The starting design is an antibody Fv directed at ABC-three component system middle component 6 from Methanobrevibacter. All structures and effects on binding described here come from a prediction model, and none was measured in the laboratory.

Target sequence: MILPNKFLEEKDSLLYVGALLLDKLDVPSSVSELWNQVNDNKSVNNYERFIITLDMLYVLNLIELKNDKIRRINNDS

Starting design: VH: DVKLQESGGGLVQPGGSLKLSCAASGFTFSGDSMSWVRQTPEKRLEWVAYINKGGSSKYYPDTVKGRFTISRDNAKNTLYLQMNSLKEDTAMYYCARALRLRGSWLVLDVWGAGTTVTVSS VL: DIQMTQSPSSLSASLGGKVTITCKASQDIDNELAWYQHKPGKGPRLLIHYASRLQPGIPSRFSGSGSGRDYSFSISNLEPEDIATYYCLQTDDRYTFGGGTKLEIK

Structure prediction before any mutation:
Amino acid sequence: MILPNKFLEEKDSLLYVGALLLDKLDVPSSVSELWNQVNDNKSVNNYERFIITLDMLYVLNLIELKNDKIRRINNDS
Amino acid sequence: DVKLQESGGGLVQPGGSLKLSCAASGFTFSGDSMSWVRQTPEKRLEWVAYINKGGSSKYYPDTVKGRFTISRDNAKNTLYLQMNSLKEDTAMYYCARALRLRGSWLVLDVWGAGTTVTVSS
Amino acid sequence: DIQMTQSPSSLSASLGGKVTITCKASQDIDNELAWYQHKPGKGPRLLIHYASRLQPGIPSRFSGSGSGRDYSFSISNLEPEDIATYYCLQTDDRYTFGGGTKLEIK
């Protein structure tokens, strides 16, 4: 309930970057294609943070890798 | 009623440029992704551009990449296609709304009537 | 890139009859397949999505089926307004249309 410090801001920032990446995955994308779309975004910051965010999305079962492309998992079926 | 209306087509010389517009009404334009699709003189349909609802994500096939730019003005409910270095691009150009439908990903559910682009040497 | 092979390219049928059109994908597309009707002077009209799900307002005489790489579209009880060109579209990775099928009614 009480979450008013820097650790929470960094955590929210990773979740924010995760949502930003998901928004760009309406169309399946290679890692390099997705990076090229976000590499100038200040919230993404750098490549290491980008990869960590992708790992988070994968662990949360929000993305998958199919045919060497990242895609959102469709849960409407 | 959801409506899309393309405009800006015309005759252009090879190497020239042209900007198409698509006016949207009857839905919350800023909430939906959009695409441009063209029909060639051979009656084949070819996708040429995609843009997400906020305009932050854009995709193109290799045939037009680097020459075409999709953009949108959500305040004006208008979608654009800037076409440069025109060559084998003669076609009827359609704008279409891309929606996530139950079970389907980004299906093109509503289309305009199209605008004709002719590239004549 | 996913290729879509649509057959036949044209066909002619009698009123009240049934026709079937097929699309074959170059890889499994997980039912991410739509069918469109296209008439001159108008934009394409979405009939079916997810291989078999009819759009609201589309008559039940239109149907779709298939899975994996192989998909079919049928129109039963053909009516004069069904004169059109029909296209499949895969949406699994980007967009690829089939080559189209021109339907004529005698």

Residues are numbered sequentially along each chain, not by an antibody scheme. Antibody residues are marked heavy or light, and all others belong to the target.

Heavy CDR-H2 lies against Lys24, Gln37 and the loop from Asp26 to Ser29, while CDR-H3 reaches Asp26, Arg72 and Asn74. The light chain sets acidic side chains against the basic strand residues Lys66, Lys69 and Arg71, and an arginine against Glu33. Each trial is compared with the parent sequence, the best design up to that point.

The first trial makes heavy Leu101Ile/Leu106Ala in CDR-H3. Heavy Leu101 has no persistent contact, whereas heavy Leu106 rests against Asp26. Predicted affinity decreases, and the pair is discarded. The variant cannot be placed reliably on the target. Alanine may leave too little side chain against Asp26, although the isoleucine could also be responsible.

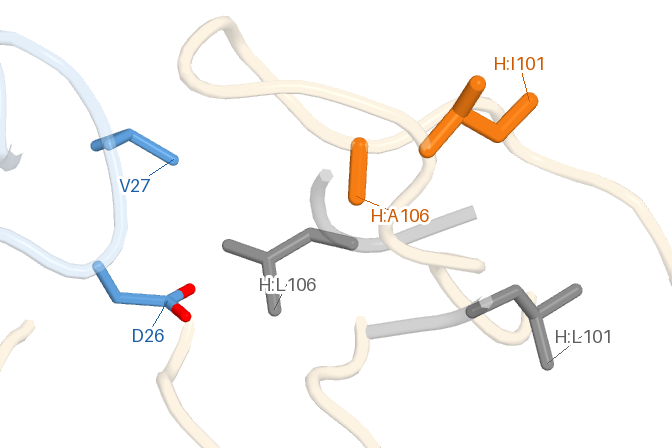
Heavy Leu106Ala and Leu101Ile near target Asp26 and Val27, with old side chains in gray, new ones in orange and target residues in blue. Dashes in these pictures mark polar contacts in a single prediction; the discussion ignores those that don't recur across predictions.

Trial 2 combines heavy Leu101Tyr, at the same non-contacting position, with light Asp92Lys in CDR-L3. The aspartate forms salt bridges with Lys66 and Arg71, and its backbone hydrogen-bonds to Arg71. Predicted affinity is essentially unchanged, so the parent sequence stays. The tyrosine finds no steady partner, the lysine only grazes Asn67, and the antibody shifts. New heavy-chain hydrogen bonds to Asp23 and Asp26 may offset the lost salt bridges.

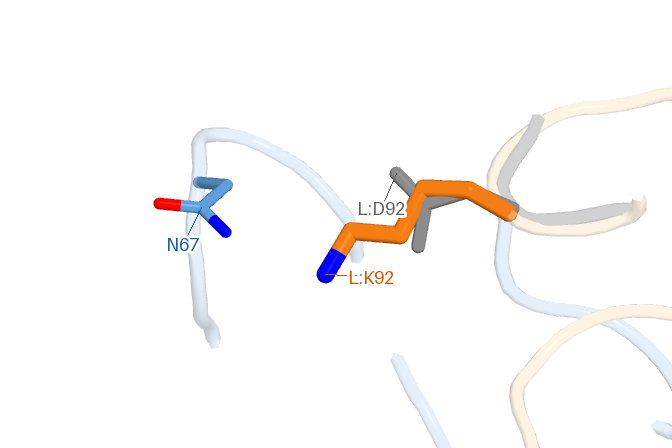
Light Asp92Lys near target Asn67, with the old binder laid onto the new pose.

Light Arg94Trp alters a CDR-L3 residue that lies on Val27, hydrogen-bonds to the Pro28 backbone and pairs with Glu33, despite the like charge of nearby Lys69. The substitution is predicted to diminish binding sharply and is dropped. No dependable pose emerges. A rigid, neutral indole cannot replace the salt bridge and probably fits poorly where a flexible chain lay.

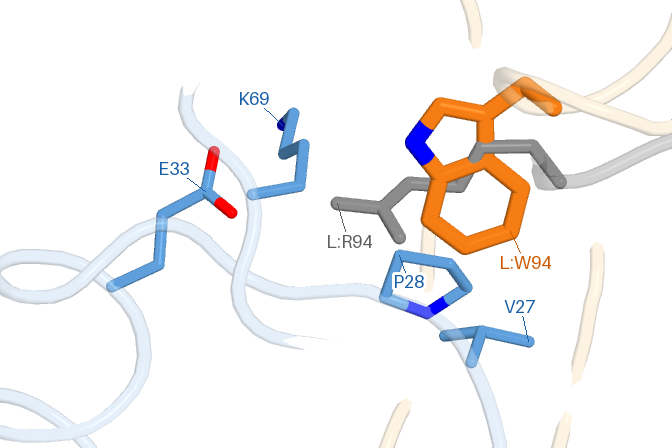
Light Arg94Trp with target Val27, Pro28, Glu33 and Lys69.

In trial 4, heavy Ser57Tyr replaces a CDR-H2 serine that hydrogen-bonds to Gln37. Predicted affinity decreases greatly, and the serine is retained. The variant's placement is uncertain, but the ring is plausibly too large for the space beside Lys24 and Gln37.

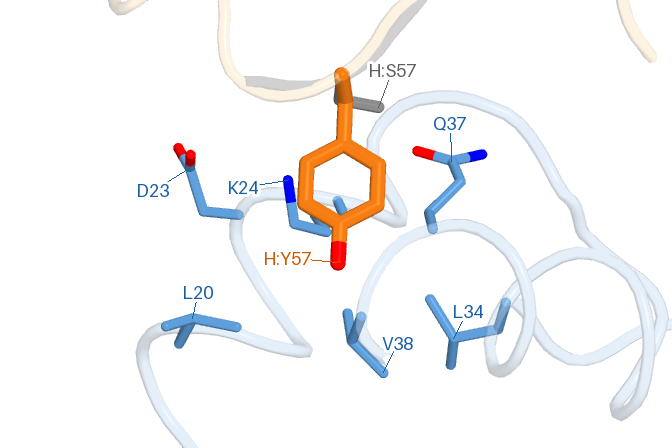
Heavy Ser57Tyr laid onto the earlier design's pose, among target Leu20, Asp23, Lys24, Leu34, Gln37 and Val38.

Heavy Ser56Phe/light Asp93Pro changes both chains. The CDR-H2 serine hydrogen-bonds to Lys24 through its side chain and backbone, and the CDR-L3 aspartate contacts Pro28 and forms a salt bridge with Lys69. A large decrease in predicted affinity rules the pair out. The model settles on no trustworthy arrangement. Each substitution removes a polar partner of a target lysine, and proline also constrains the backbone, so either could be the cause.

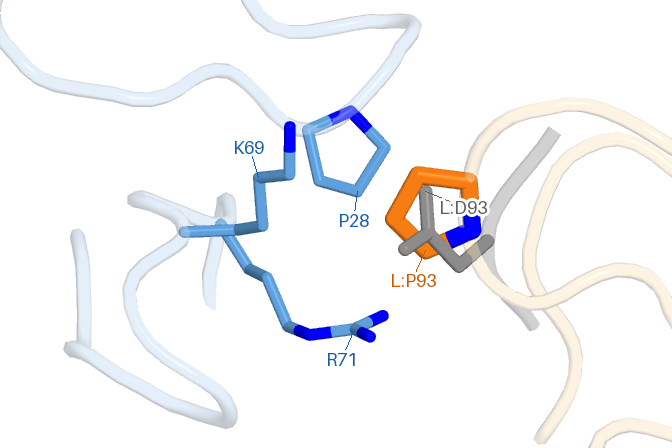
Light Asp93Pro with target Pro28, Lys69 and Arg71.

Trial 6, heavy Ser57Lys/light Asp92Arg, revisits the serine bonded to Gln37 and the aspartate paired with Lys66 and Arg71. It is predicted to diminish binding and is not kept. Again the pose is unresolved. Both new cations would face basic target residues, but because lysine was tolerated at light 92 in trial 2, crowding or repulsion at heavy 57 is a reasonable suspect.

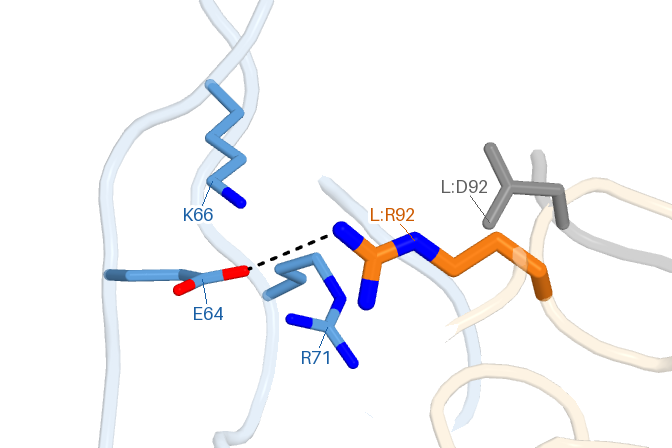
Light Asp92Arg with target Glu64, Lys66 and Arg71.

Next comes heavy Trp105Arg/light Asp30Glu. The CDR-H3 tryptophan lies against Asp26, Arg72 and Asn74 and hydrogen-bonds to the Asp26 backbone, while the CDR-L1 aspartate pairs with Lys66. Predicted affinity increases greatly, and this variant becomes the parent sequence. Heavy Arg105 forms a salt bridge with Glu64, hydrogen-bonds to the Arg72 backbone and lies along Arg71 despite their shared charge. The longer light Glu30 reaches Arg71 as well as Lys66. Elsewhere, heavy framework Lys65 pairs with Glu33, and heavy Tyr50 loses its hydrogen bond to Asp26. Better charge pairing across the target's strands probably underlies the gain, though neither substitution can be credited alone.

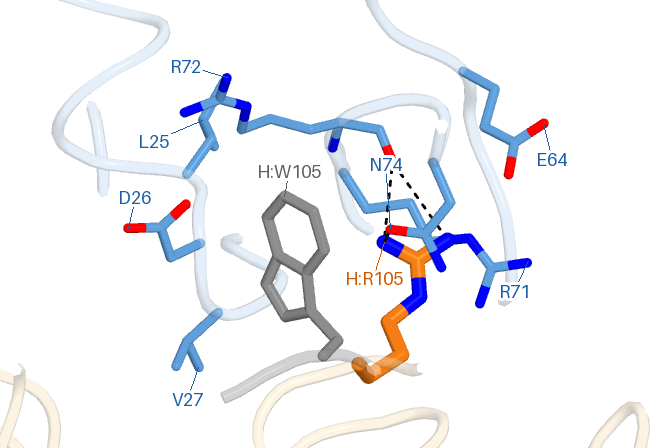
Heavy Trp105Arg with target Leu25, Asp26, Val27, Glu64, Arg71, Arg72 and Asn74.

Trial 8 introduces heavy Ser33Ala/Arg100Lys/Arg102Pro. The CDR-H1 serine has no lasting contact, and heavy Arg102 only brushes Asp76. Heavy Arg100 now pairs with Asp26 and hydrogen-bonds to Asn74, but sits close to the positive Arg72. The combination is predicted to boost binding, and all three substitutions are carried forward. Heavy Lys100 keeps the bond to Asn74, leaves Arg72 and pairs with Asp76, while the heavy Gly103 backbone gains a hydrogen bond to Asn74. The alanine and proline add no contacts. Relief of repulsion and a stiffer CDR-H3 are both possible explanations.

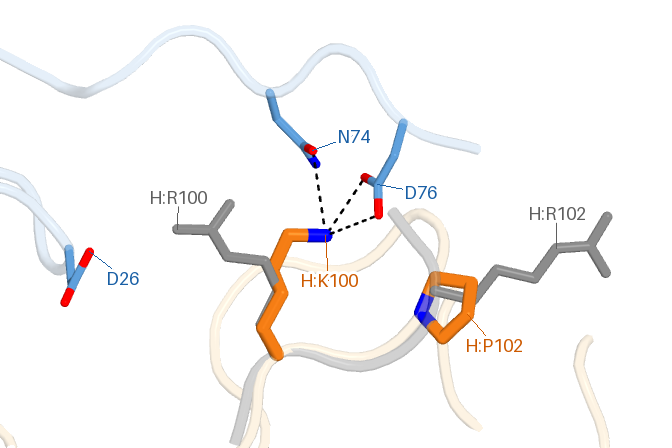
Heavy Arg100Lys and Arg102Pro with target Asp26, Asn74 and Asp76.

Heavy Ser104Arg changes a CDR-H3 residue in marginal contact with Asn74. Predicted affinity decreases, leaving the parent sequence in place. The arginine gains no partner. Heavy Lys100 turns from Asp76 toward Asp26 and Arg72, and heavy Gly103 loses its bond to Asn74, suggesting that the larger, charged residue unsettles the loop.

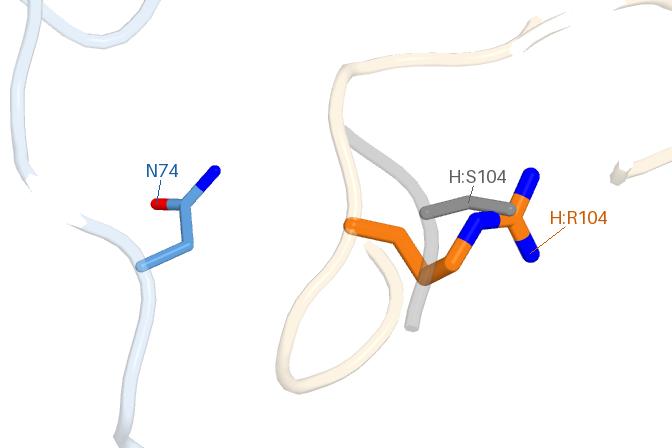
Heavy Ser104Arg beside target Asn74.

Trial 10 tests heavy Ser57Ala, where the serine now leans on Lys24 and still hydrogen-bonds to Gln37. Here predicted affinity increases, and the alanine joins the parent sequence. It keeps the contact with Lys24, and the heavy Lys58 backbone takes over hydrogen bonding to Gln37. Taken with the tyrosine and lysine variants, this suggests that small size matters more here than a hydroxyl.

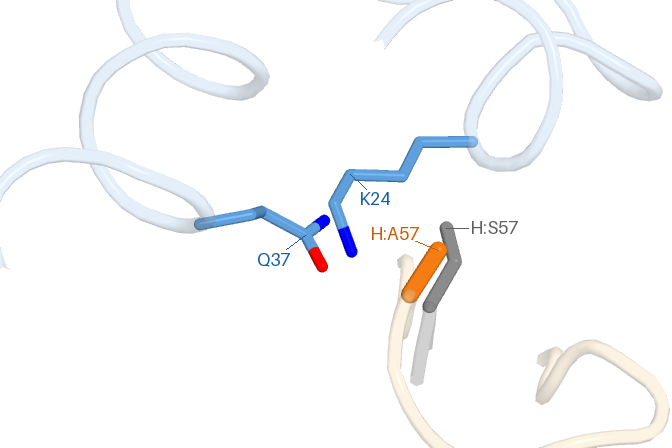
Heavy Ser57Ala with target Lys24 and Gln37.

Heavy Arg105Glu reverses the charge of the residue that engages Glu64, Arg71 and the Arg72 backbone. It is predicted to diminish binding severely, so the arginine remains. The glutamate keeps none of these interactions and merely skims Asp26, while heavy Lys100 and Gly103 lose their links to Asp76 and Asn74. A carboxylate would be repelled by Glu64 and cannot donate a hydrogen bond to the backbone. This single substitution supports an important role for the arginine.

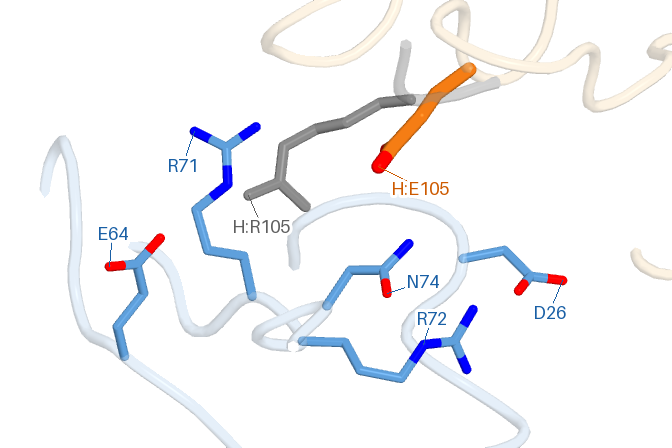
Heavy Arg105Glu with target Asp26, Glu64, Arg71, Arg72 and Asn74.

In trial 12, light Arg53Ser shortens a CDR-L2 residue that just reaches Ser77. Predicted affinity holds steady, and the substitution is not adopted. The serine has no regular contact, so this peripheral position appears to contribute little.

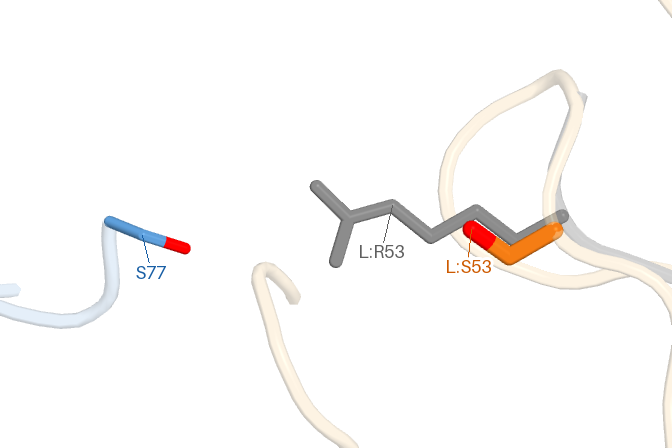
Light Arg53Ser near target Ser77.

Trial 13 pairs heavy Gly103Gln with light Asp93Glu. The glycine backbone hydrogen-bonds to Asn74 and Asp76, and the aspartate hydrogen-bonds to Asn67 and forms a salt bridge against Lys69. Predicted affinity decreases steeply, and both are rejected. The glutamine keeps the bond to Asn74 but not Asp76, and the glutamate holds Lys69 but releases Asn67. Light Glu30 also loses Arg71. The heavy loop may need glycine's flexibility, or the longer acid may disturb the light-chain network; the trial cannot distinguish these.

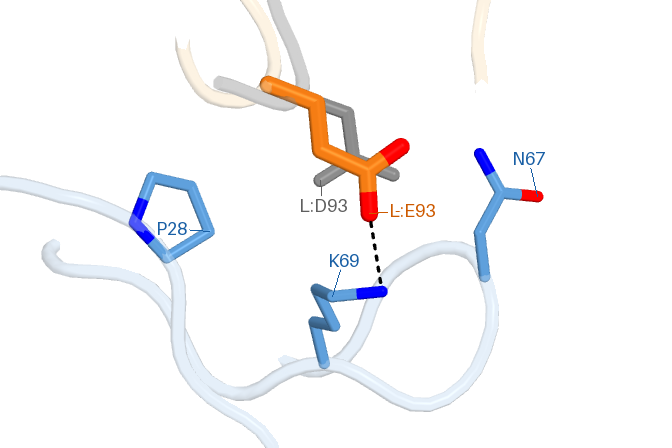
Light Asp93Glu with target Pro28, Asn67 and Lys69.

Light Asp92Thr neutralizes the aspartate that pairs with Lys66 and Arg71. There is no appreciable change in predicted affinity, and the parent sequence stands. Threonine hydrogen-bonds to Arg71, heavy Arg105 gains contact with Pro28 but loses Glu64, and light Tyr50 meets Ser77. As in trial 2, the charge at light 92 seems dispensable. The Glu64 salt bridge is also unlikely to be the whole value of heavy Arg105.

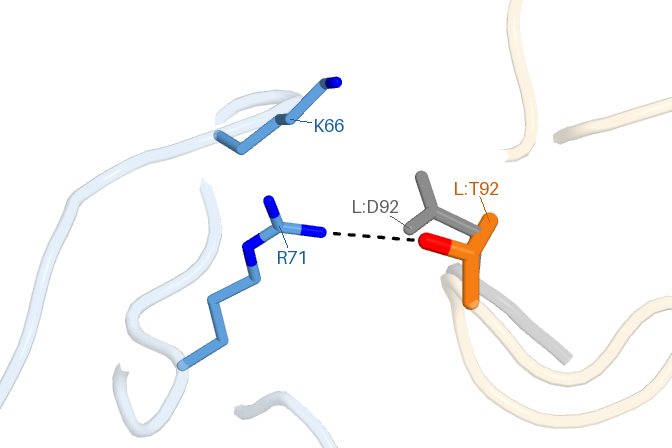
Light Asp92Thr with target Lys66 and Arg71.

Trial 15, heavy Lys100Arg/light Glu30Asp, restores two starting residues. The lysine pairs with Asp76, and the glutamate with Lys66 and Arg71. The double reversion is predicted to diminish binding and is set aside. The arginine returns to Asp26, and the shorter aspartate holds no steady contact. At least one of the replaced residues therefore seems to matter, perhaps because glutamate has the reach for the basic strands.

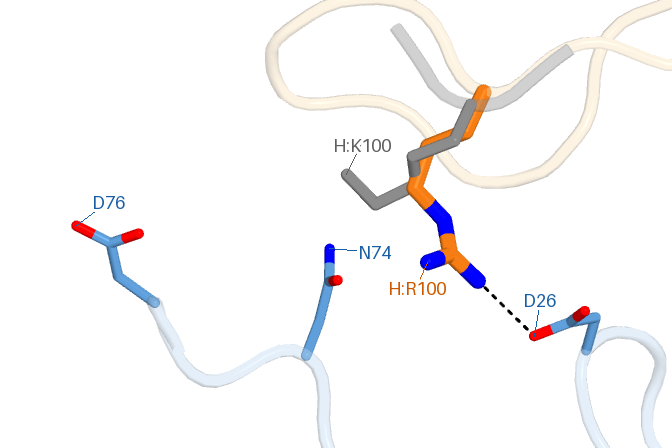
Heavy Lys100Arg with target Asp26, Asn74 and Asp76.

Light Asp28Gln alters a CDR-L1 residue whose backbone hydrogen-bonds to Lys66. Predicted affinity stays about level, and the aspartate is kept. Glutamine makes the same backbone bond, which likely explains why the side chain matters little.

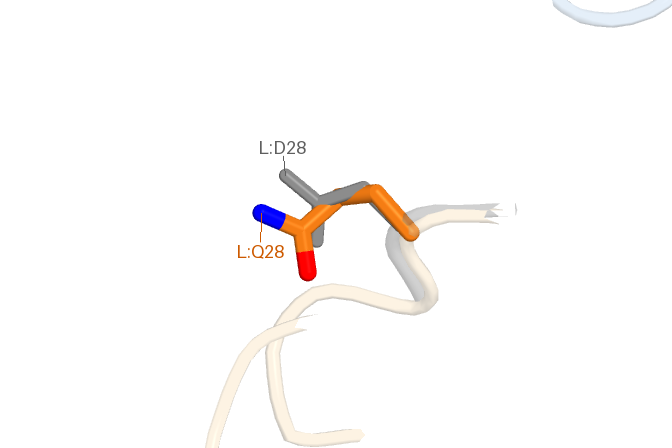
Light Asp28Gln, with no target residue close enough to be drawn.

Heavy Tyr50Phe removes the hydroxyl from a CDR-H2 ring resting on Val27. The variant matches the parent sequence in predicted affinity and does not replace it. Phenylalanine contacts Asp26 as well as Val27, although heavy Ser56 and Tyr59 give up some contact with Lys24 and Gln37. The ring appears to be the useful part, consistent with the hydroxyl having lost its partner in trial 7.

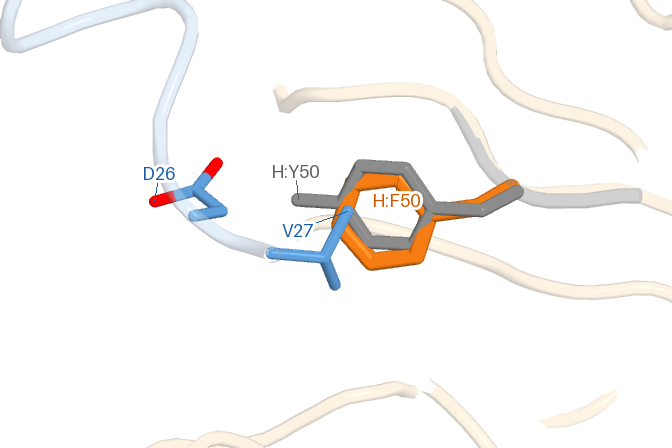
Heavy Tyr50Phe with target Asp26 and Val27.

The best design overall is the one from trial 10, carrying heavy Ser33Ala/Ser57Ala/Arg100Lys/Arg102Pro/Trp105Arg and light Asp30Glu. Its predicted affinity is far above that of the starting design, and its interface is modelled with confidence.

Final design: VH: DVKLQESGGGLVQPGGSLKLSCAASGFTFSGDAMSWVRQTPEKRLEWVAYINKGGSAKYYPDTVKGRFTISRDNAKNTLYLQMNSLKEDTAMYYCARALKLPGSRLVLDVWGAGTTVTVSS VL: DIQMTQSPSSLSASLGGKVTITCKASQDIENELAWYQHKPGKGPRLLIHYASRLQPGIPSRFSGSGSGRDYSFSISNLEPEDIATYYCLQTDDRYTFGGGTKLEIK

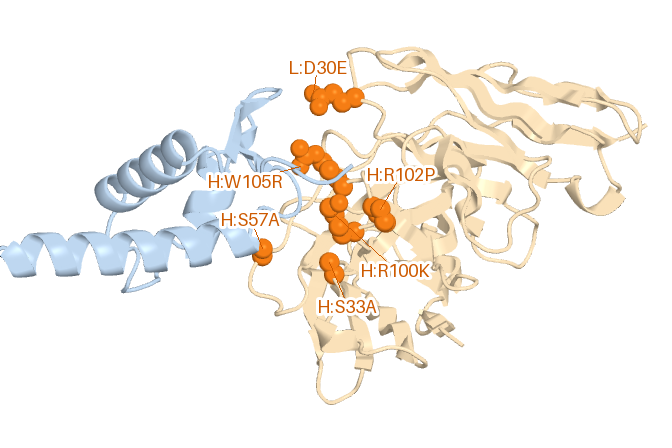
The final complex, with the target in pale blue, the binder in pale orange and side chains that differ from the start as orange spheres.

For this target, the predictions favor charged side chains of suitable reach around a small patch of aromatic packing. The clearest preferences, each tested by a single substitution, are for arginine at heavy 105 by Glu64, Arg71 and Arg72, arginine at light 94 by Glu33, and small residues at heavy 57 and 104. Evidence from combined substitutions supports glutamate at light 30 for Lys66 and Arg71, lysine at heavy 100 for Asp76, and aspartate at light 93 for Asn67 and Lys69. It likewise argues for keeping heavy Ser56, Gly103 and Leu106. The rings of heavy Tyr50 and Tyr59 cover Val27, although the latter was never varied. Light 28, 53 and 92 tolerate some change, as does the hydroxyl at heavy 50. The predictions disfavor bulk at heavy 57, tryptophan at light 94, an acid at heavy 105, and changes that pull CDR-H3 away from Asn74 and Asp76.